# An antibody Fv against a bacterial gamma-glutamylcyclotransferase, swap by swap

The starting design is an antibody Fv that sits across several helices and neighbouring loops of a bacterial gamma-glutamylcyclotransferase. All structures and outcomes here are computed predictions, untested by experiment.

Target: MKHPKVWTFFYGSYINLNVLHQVDLVPEHYEVARLNGFDIQIRPLANLVRSDQHCVYGIVATATHDELKRLYAHAEHVLGGVYLPEAVLTVTPDRAIRPALCYISPSMNTKPAANDYIDRIVGPARKFGFPTWYIDRLERFRP

Starting design: VH: EVQLVESGGGLVQPGGSLRLSCAASGFTFSFPQMHWVRQAPGKGLEWVAAIILMNDKTYYADSVKGRFTISADTSKNTAYLQMNSLRAEDTAVYYCSRGYLVSDDVVWGQGTLVTVSS VL: DIQMTQSPSSLSASVGDRVTITCRASQDIGRLLAWYQQKPGKAPKLLIYSASTLQSGVPSRFSGSRSGTDFTLTISSLQPEDFATYYCQQYIKKPWTFGQGTKVEIK

Predicted complex (target, then binder):
């Protein structure tokens, strides 16, 4: 490892590793994870709100600070979303607690999500084997 | 399938105005971005303007800033380029293009010619 | 702004030749570079995105590569339909910028 890496939790269109690779972010390690105490909203982009009754599925992946800076600059310029890091505790499949950065938008104008944006989240979510009830929740954000 | 069709080009005198339209079909006109790119006769491609469809944020090349305005009407699946204070150097074929999240195909229209000449 | 410097401006080649076109970005753009082919009177056609990924339907004789901020488009065996102008484009941030183009002409 040439530069320090941190775990980062992805829950939107960046759960697709091919998208990460296209912005020159190639995680050395990644796995499915769950984030308790948050709920997903997709209006119009994926974002999180605090909720003690919900959880969010995603992937945790290793990244450098420079990779994350590049990724979230790209998100702003391509998607129009501004996301800021927050420290979170994720749960891995082996029930270990994994501290991670999680990028959350502090504000977002509420609009319906685009169908093809939802597809870019649901496709990888199915491939990673997220629970069917969670996939169904993602699908409900379609306009 | 997926198509973009530009219209509104033509001959105009310097200082004049034109409004270009870009009609989309075969996809939902709500994600992610629309762009205008131009090409002067015998010259290369020059990016002109973009709009991010989900928040209406706009961007312009310095050469057109203050003179051109990009907009979109998602209910009509149409993007627009309002061109004011036209100059001879604005003479070009204007293409509209759909921008994508990094992994997907782009879509280009066939272009519409704008000629600015006395 | 990110400047894209493309070379050569033009080249002459014969059918069957290996053709190499280069493009340099003035700053780091990661893999966010596309190659387009354009024939007279037509819209640009996307050949390669993400520096090296072929667009669907593009012949395998086209390939792209990256070394830092230097990018290369290669046509392994030039065909008659490949005589065109080629452009690189960065799409990491706005303004999007294109190389000045490389015209590939029949020798």
């Amino acid at each position: 490892m040439k530069h320090p890496k941190v775990w980062t939790f992805f829950y939107g269109s960046y759960i697709n590793l091919n998208v990460l690779h296209q912005v020159d972010l190639v995680p050395e390690h990644y796995e499915v994870a769950r984030l308790n105490g948050f709920d997903i909203q997709i209006r119009p982009l994926a974002n999180l709100v605090r909720s003690d009754q919900h959880c969010v599925y995603g992937i945790v992946a290793t990244a450098t600070h420079d990779e994350l800076k590049r990724l979230y600059a790209h998100a702003e310029h391509v998607l129009g979303g501004v996301y800021l890091p927050e420290a979170v505790l994720t749960v891995t499949p082996d029930r270990a607690i994994r501290p991670a950065l999680c990028y959350i938008s502090p504000s977002m104008n509420t609009k319906p999500a685009a169908n093809d944006y939802i597809d870019r989240i649901v496709g990888p979510a199915r491939k990673f084997g997220f629970p069917t009830w969670y996939i169904d929740r993602l699908e409900r954000f379609r306009p | 399938e997926v198509q973009l069709v530009e219209s509104g080009g033509g001959l105009v005198q310097p200082g004049g105005s034109l409004r270009l339209s870009c009609a989309a079909s075969g996809f939902t006109f709500s994600f992610p971005q629309m762009h205008w790119v131009r090409q002067a006769p015998g010259k290369g491609l020059e990016w002109v303007a973009a709009i991010i469809l989900m928040n209406d944020k706009t961007y312009y090349a310095d050469s057109v800033k203050g003179r051109f305005t990009i907009s979109a009407d998602t209910s009509k699946n149409t993007a627009y380029l309002q061109m004011n204070s036209l100059r001879a150097e604005d003479t070009a074929v204007y293409y509209c293009s759909r921008g994508y999240l990094v992994s997907d195909d782009v879509v280009w229209g066939q272009g519409t010619l704008v000629t600015v000449s006395s | 702004d990110i400047q894209m410097t493309q070379s050569p401006s033009s080249l002459s080649a014969s059918v069957g030749d290996r053709v190499t076109i280069t493009c340099r970005a003035s700053q780091d753009i990661g893999r966010l570079l596309a190659w387009y082919q354009q024939k007279p009177g037509k819209a640009p056609k996307l050949l390669i995105y993400s520096a090296s990924t072929l667009q669907s339907g593009v012949p395998s004789r086209f390939s792209g590569s990256r070394s830092g901020t230097d990018f290369t488009l290669t046509i392994s065996s030039l065909q008659p339909e490949d005589f065109a102008t080629y452009y690189c484009q960065q799409y990491i941030k706005k303004p999007w910028t294109f190389g000045q183009g490389t015209k590939v002409e029949i020798k």

Numbering runs sequentially along each chain. Binder residues are marked VH or VL, and unmarked residues belong to the target.

VH I52, M54 and N55 face the target loops around P44 and G80, while VH F31 lies between L79 and the helix bearing D116. VL L32 rests against V23 and H74, and VL K93 and K94 meet the target's H77. Salt bridges link the binder to D24, R70, K111 and D116. Each candidate is built on the best design so far, called the parent.

## VL L32→H

Carrying VL L32→H, the binder is predicted to be greatly impaired in binding relative to the parent. Leucine lies against V23 and H74, whereas the histidine candidate cannot be placed reliably. A polar ring may be a poor substitute for an aliphatic group here, and leucine stays.

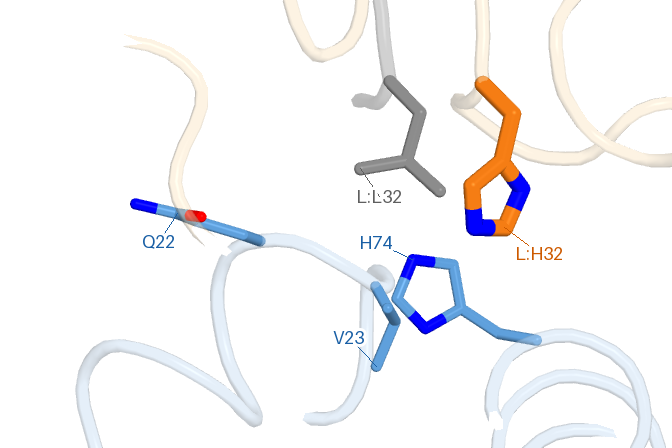
VL L32→H, with the old side chain in gray, the new one in orange and target Q22, V23 and H74 in blue. Here and below, any dashes link polar atoms that lie close in one sampled model; the text counts only contacts that most of the models share.

## VH V102→S / VL R31→T

The complex bearing VH V102→S / VL R31→T is expected to be far looser than the parent's. VH V102 touches V19 and Q22, and VL R31 touches H21 and pairs with D24. The swaps remove nonpolar surface and a positive charge, but no trustworthy pose emerges and neither can be blamed alone. Both are dropped.

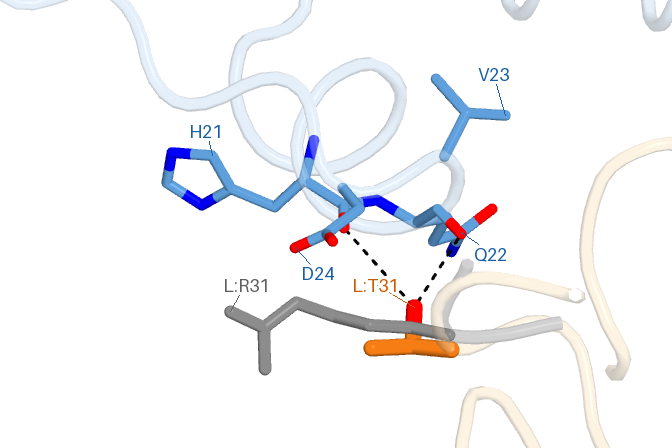
VL R31→T beside target H21, Q22, V23 and D24.

## VL K93→F

Judged against the parent, VL K93→F confers essentially no change in predicted binding. Lysine touches H77, and the ring reaches A73 as well, while VL S50 loses Q22. Gain and loss may cancel, and the parent stands.

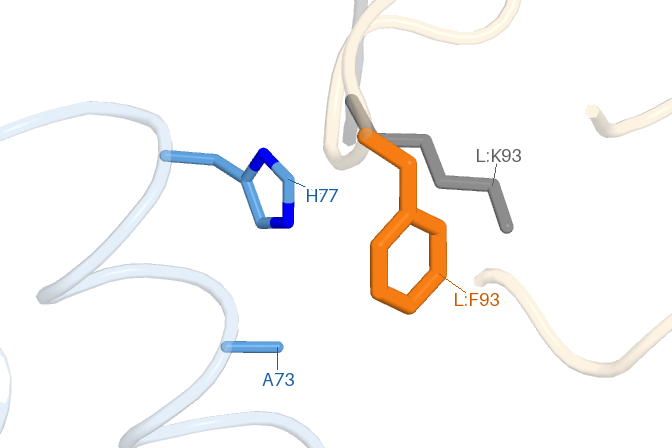
VL K93→F beside target A73 and H77.

## VL G30→A

With VL G30→A, predicted binding is greatly improved over the parent. Glycine only grazes D24, whereas alanine's methyl group settles against V23 and D24. It plausibly fills a small gap and may also stiffen the loop. The gain comes even though VL D28 now sits near the like-charged D24. This candidate becomes the parent.

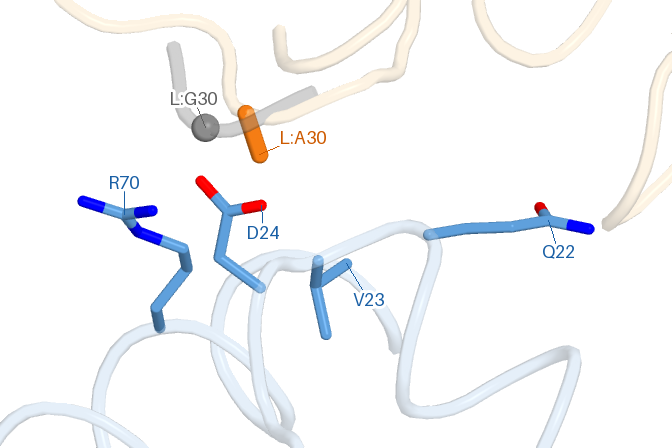
VL G30→A beside target Q22, V23, D24 and R70.

## VL L32→F

The complex with VL L32→F is predicted to be looser than the parent's. Leucine here touches Q22 and H74, and phenylalanine adds V23. However, VL D28 loses its salt bridge to R70, VL A30 leaves D24 and VH L101 leaves V78. The larger ring seems to displace other contacts, and the swap is set aside.

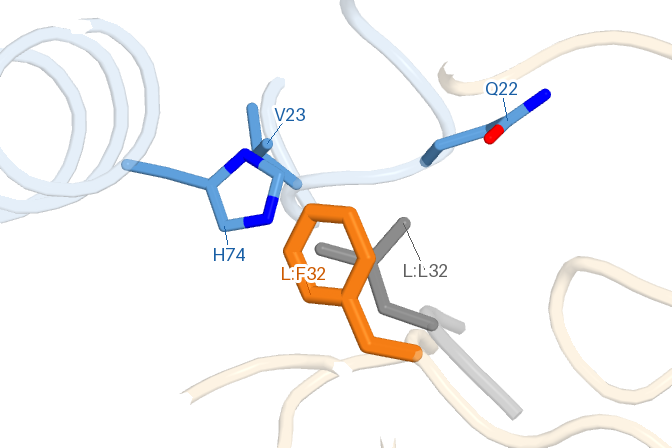
VL L32→F beside target Q22, V23 and H74.

## VH N55→M

Against the parent, VH N55→M confers improved predicted binding. Asparagine hydrogen-bonds to the backbone of G80, while methionine stretches across P44, L45, G80 and M108. A long, flexible chain appears to suit this largely nonpolar patch. VH M54 also gains A114, and VH K57 and VH Y59 hydrogen-bond to the backbones of G80 and E76, respectively. The swap is kept.

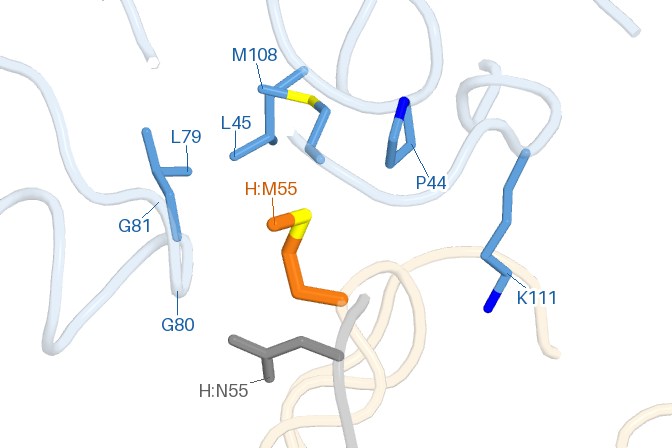
VH N55→M among target residues including P44, L45, G80 and M108.

## VL L32→W

Carrying VL L32→W, the binder is modelled as binding less well than the parent. Tryptophan keeps leucine's contacts with V23 and H74 but gives up Q22. VL R31 loses H21 and its backbone hydrogen bond with Q22, and VH Y59 loses its bond to E76. Excess bulk is again a likely cause, so leucine remains.

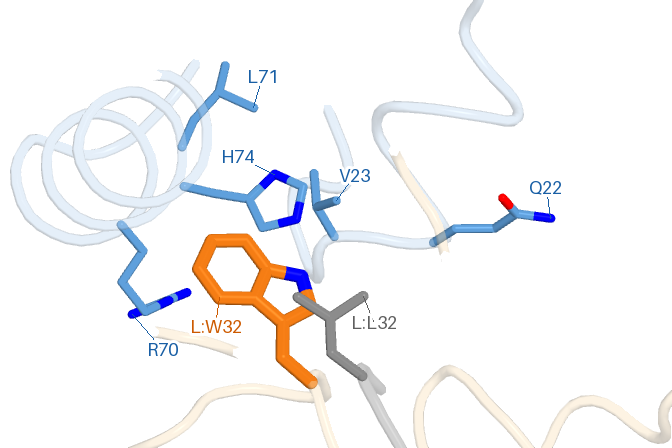
VL L32→W beside target Q22, V23, R70, L71 and H74.

## VH M54→W / VL L32→K

The complex bearing VH M54→W / VL L32→K is predicted to be far looser than the parent's. VH M54 lies against P44, A114 and Y117, and VL L32 against Q22, V23 and H74. The candidate has no dependable placement to inspect. Added bulk, a charge beside V23, or both could be responsible, and neither swap is kept.

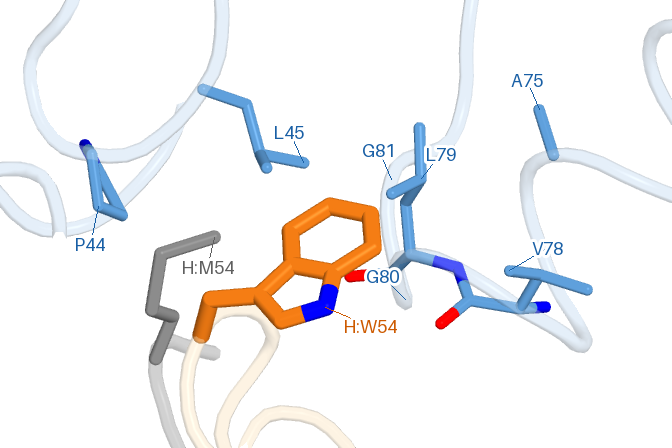
VH M54→W, overlaid on the parent's pose, near target residues including P44, L45 and L79.

## VL K93→F / VL K94→S

Judged against the parent, VL K93→F / VL K94→S confers better computed binding. The lysines touch only H77, the second faintly. Phenylalanine now covers A73, H74 and H77, and serine hydrogen-bonds to H77 through both backbone and side chain. VH I52 gains V78, VH Y59 gains H77, and VH K57 trades its G80 hydrogen bond for a salt bridge with E76.

Phenylalanine alone is neutral on an earlier parent and serine is untested alone, so the credit belongs to the pair. Both carry forward.

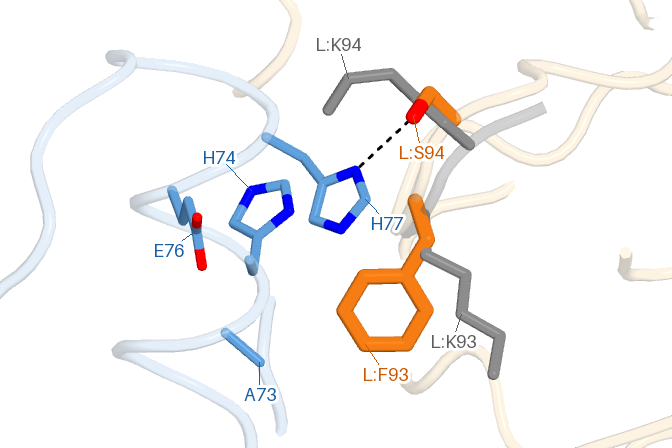
VL K93→F / VL K94→S beside target A73, H74, E76 and H77.

## VH I52→Y

With VH I52→Y, predicted binding is severely impaired relative to the parent. Isoleucine rests on V78 and L79. Tyrosine keeps both, adds H77 and G80, and hydrogen-bonds to the H77 backbone, but VH F31 comes away from D116, Y117 and R120. The ring may wedge the binder out of position despite its richer local contacts. Isoleucine stays.

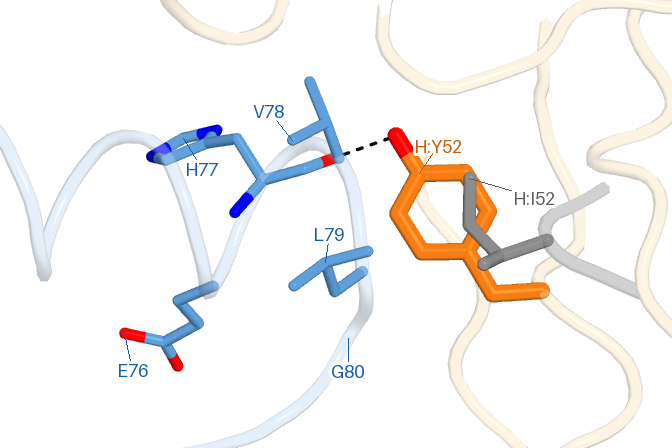
VH I52→Y beside target E76 through G80.

## VL R31→N / VL S94→N

The complex with VL R31→N / VL S94→N is expected to be looser than the parent's. VL N31 keeps arginine's contacts with Q22, and VL N94 still bonds to H77, its side chain now meeting the backbone. Elsewhere, VH Q33 loses its hydrogen bond to V78, VH Y59 leaves H77, VH K57 returns from E76 to G80, and VH L101 gains L79. This rearrangement may explain the decline, but it cannot be assigned to either swap. Both are dropped.

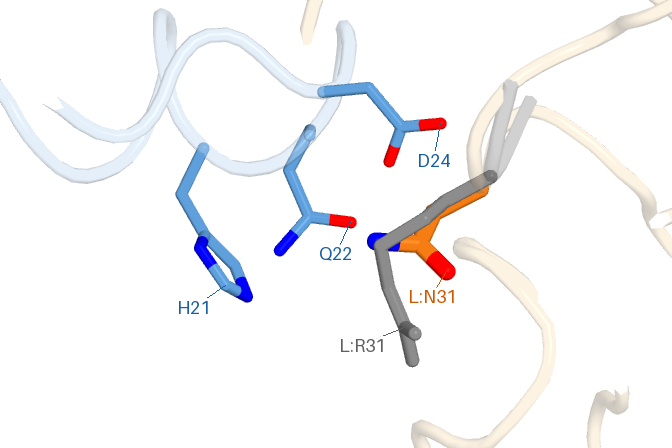
VL R31→N beside target H21, Q22 and D24.

## VH Y100→W

Against the parent, VH Y100→W confers no appreciable change in predicted binding. Tyrosine makes no lasting target contact and tryptophan merely brushes V78, while VH F31 loses L79. The position seems peripheral, and the parent is retained.

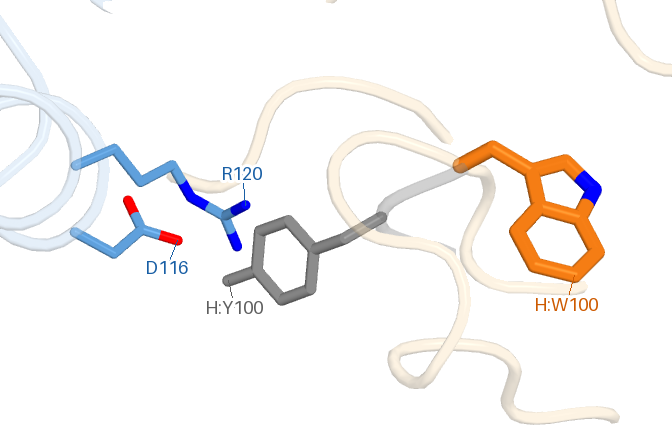
VH Y100→W with target D116 and R120.

## VH M55→K

Carrying VH M55→K, the binder is predicted to bind about as well as the parent. Lysine keeps methionine's contacts with P44, L45 and G80 but not M108. VH M54 gains A113, and VH L53 loses a backbone hydrogen bond to K111. Lysine's hydrocarbon stem probably stands in for methionine, which remains in the parent.

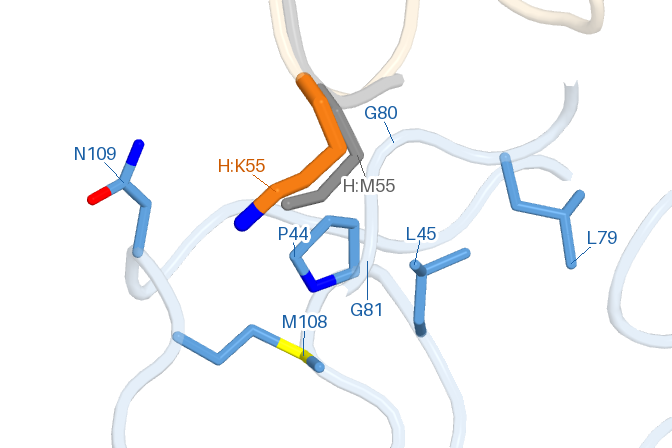
VH M55→K among target residues including P44, L45, G80 and M108.

## VH F31→D

The complex bearing VH F31→D is predicted to be about as tight as the parent's. Phenylalanine spans L79, A114, D116, Y117 and R120, whereas aspartate touches only the like-charged D116. The contacts do not explain this tolerance, and they caution against blaming other declines on lost VH F31 contacts alone. The swap is not kept.

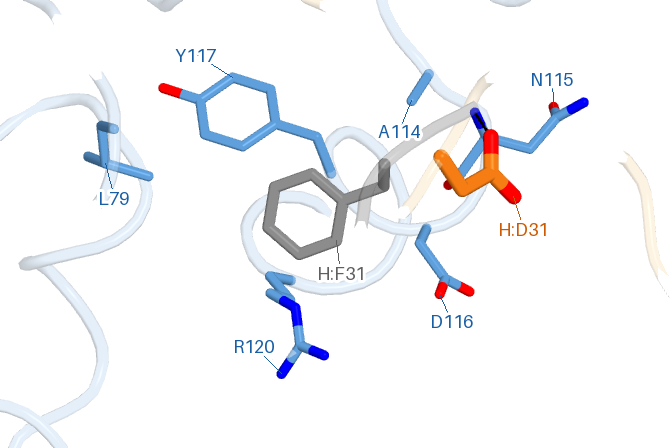
VH F31→D among target residues including L79, A114, D116, Y117 and R120.

## What this target wants

The best design combines VH N55→M / VL G30→A / VL K93→F / VL K94→S. It is predicted to bind far better than the start, with a confidently modelled interface.

Final design: VH: EVQLVESGGGLVQPGGSLRLSCAASGFTFSFPQMHWVRQAPGKGLEWVAAIILMMDKTYYADSVKGRFTISADTSKNTAYLQMNSLRAEDTAVYYCSRGYLVSDDVVWGQGTLVTVSS VL: DIQMTQSPSSLSASVGDRVTITCRASQDIARLLAWYQQKPGKAPKLLIYSASTLQSGVPSRFSGSRSGTDFTLTISSLQPEDFATYYCQQYIFSPWTFGQGTKVEIK

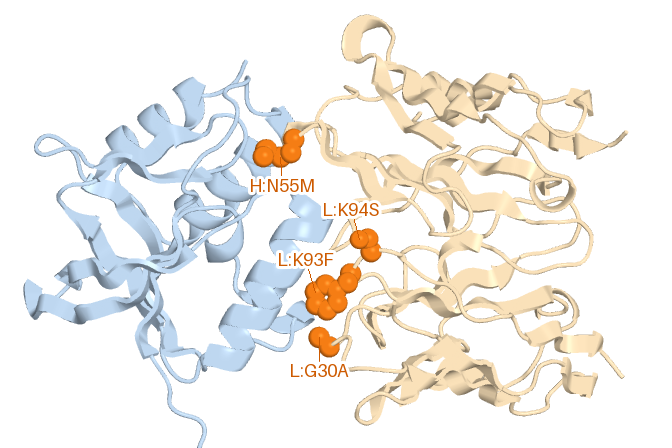
The final complex, with the target in pale blue, the binder in pale orange and the side chains that differ from the start as orange spheres.

Near the target's V23, the predictions favor compact aliphatic groups: alanine at VL 30 and leucine at VL 32. Around H77 they favor phenylalanine at VL 93 together with a small hydrogen-bonding serine at VL 94. At the target loops they favor isoleucine over tyrosine at VH 52, and a long side chain at VH 55 that reaches P44 and L45, whether methionine or lysine.

They disfavor rings at VL 32, especially histidine, and the paired swaps involving VL R31 or VH M54, although individual blame there is unresolved. VH 31 and VH 100 tolerate the swaps tried. Overall, the predictions favor added packing that preserves neighbouring contacts over bulk that displaces them.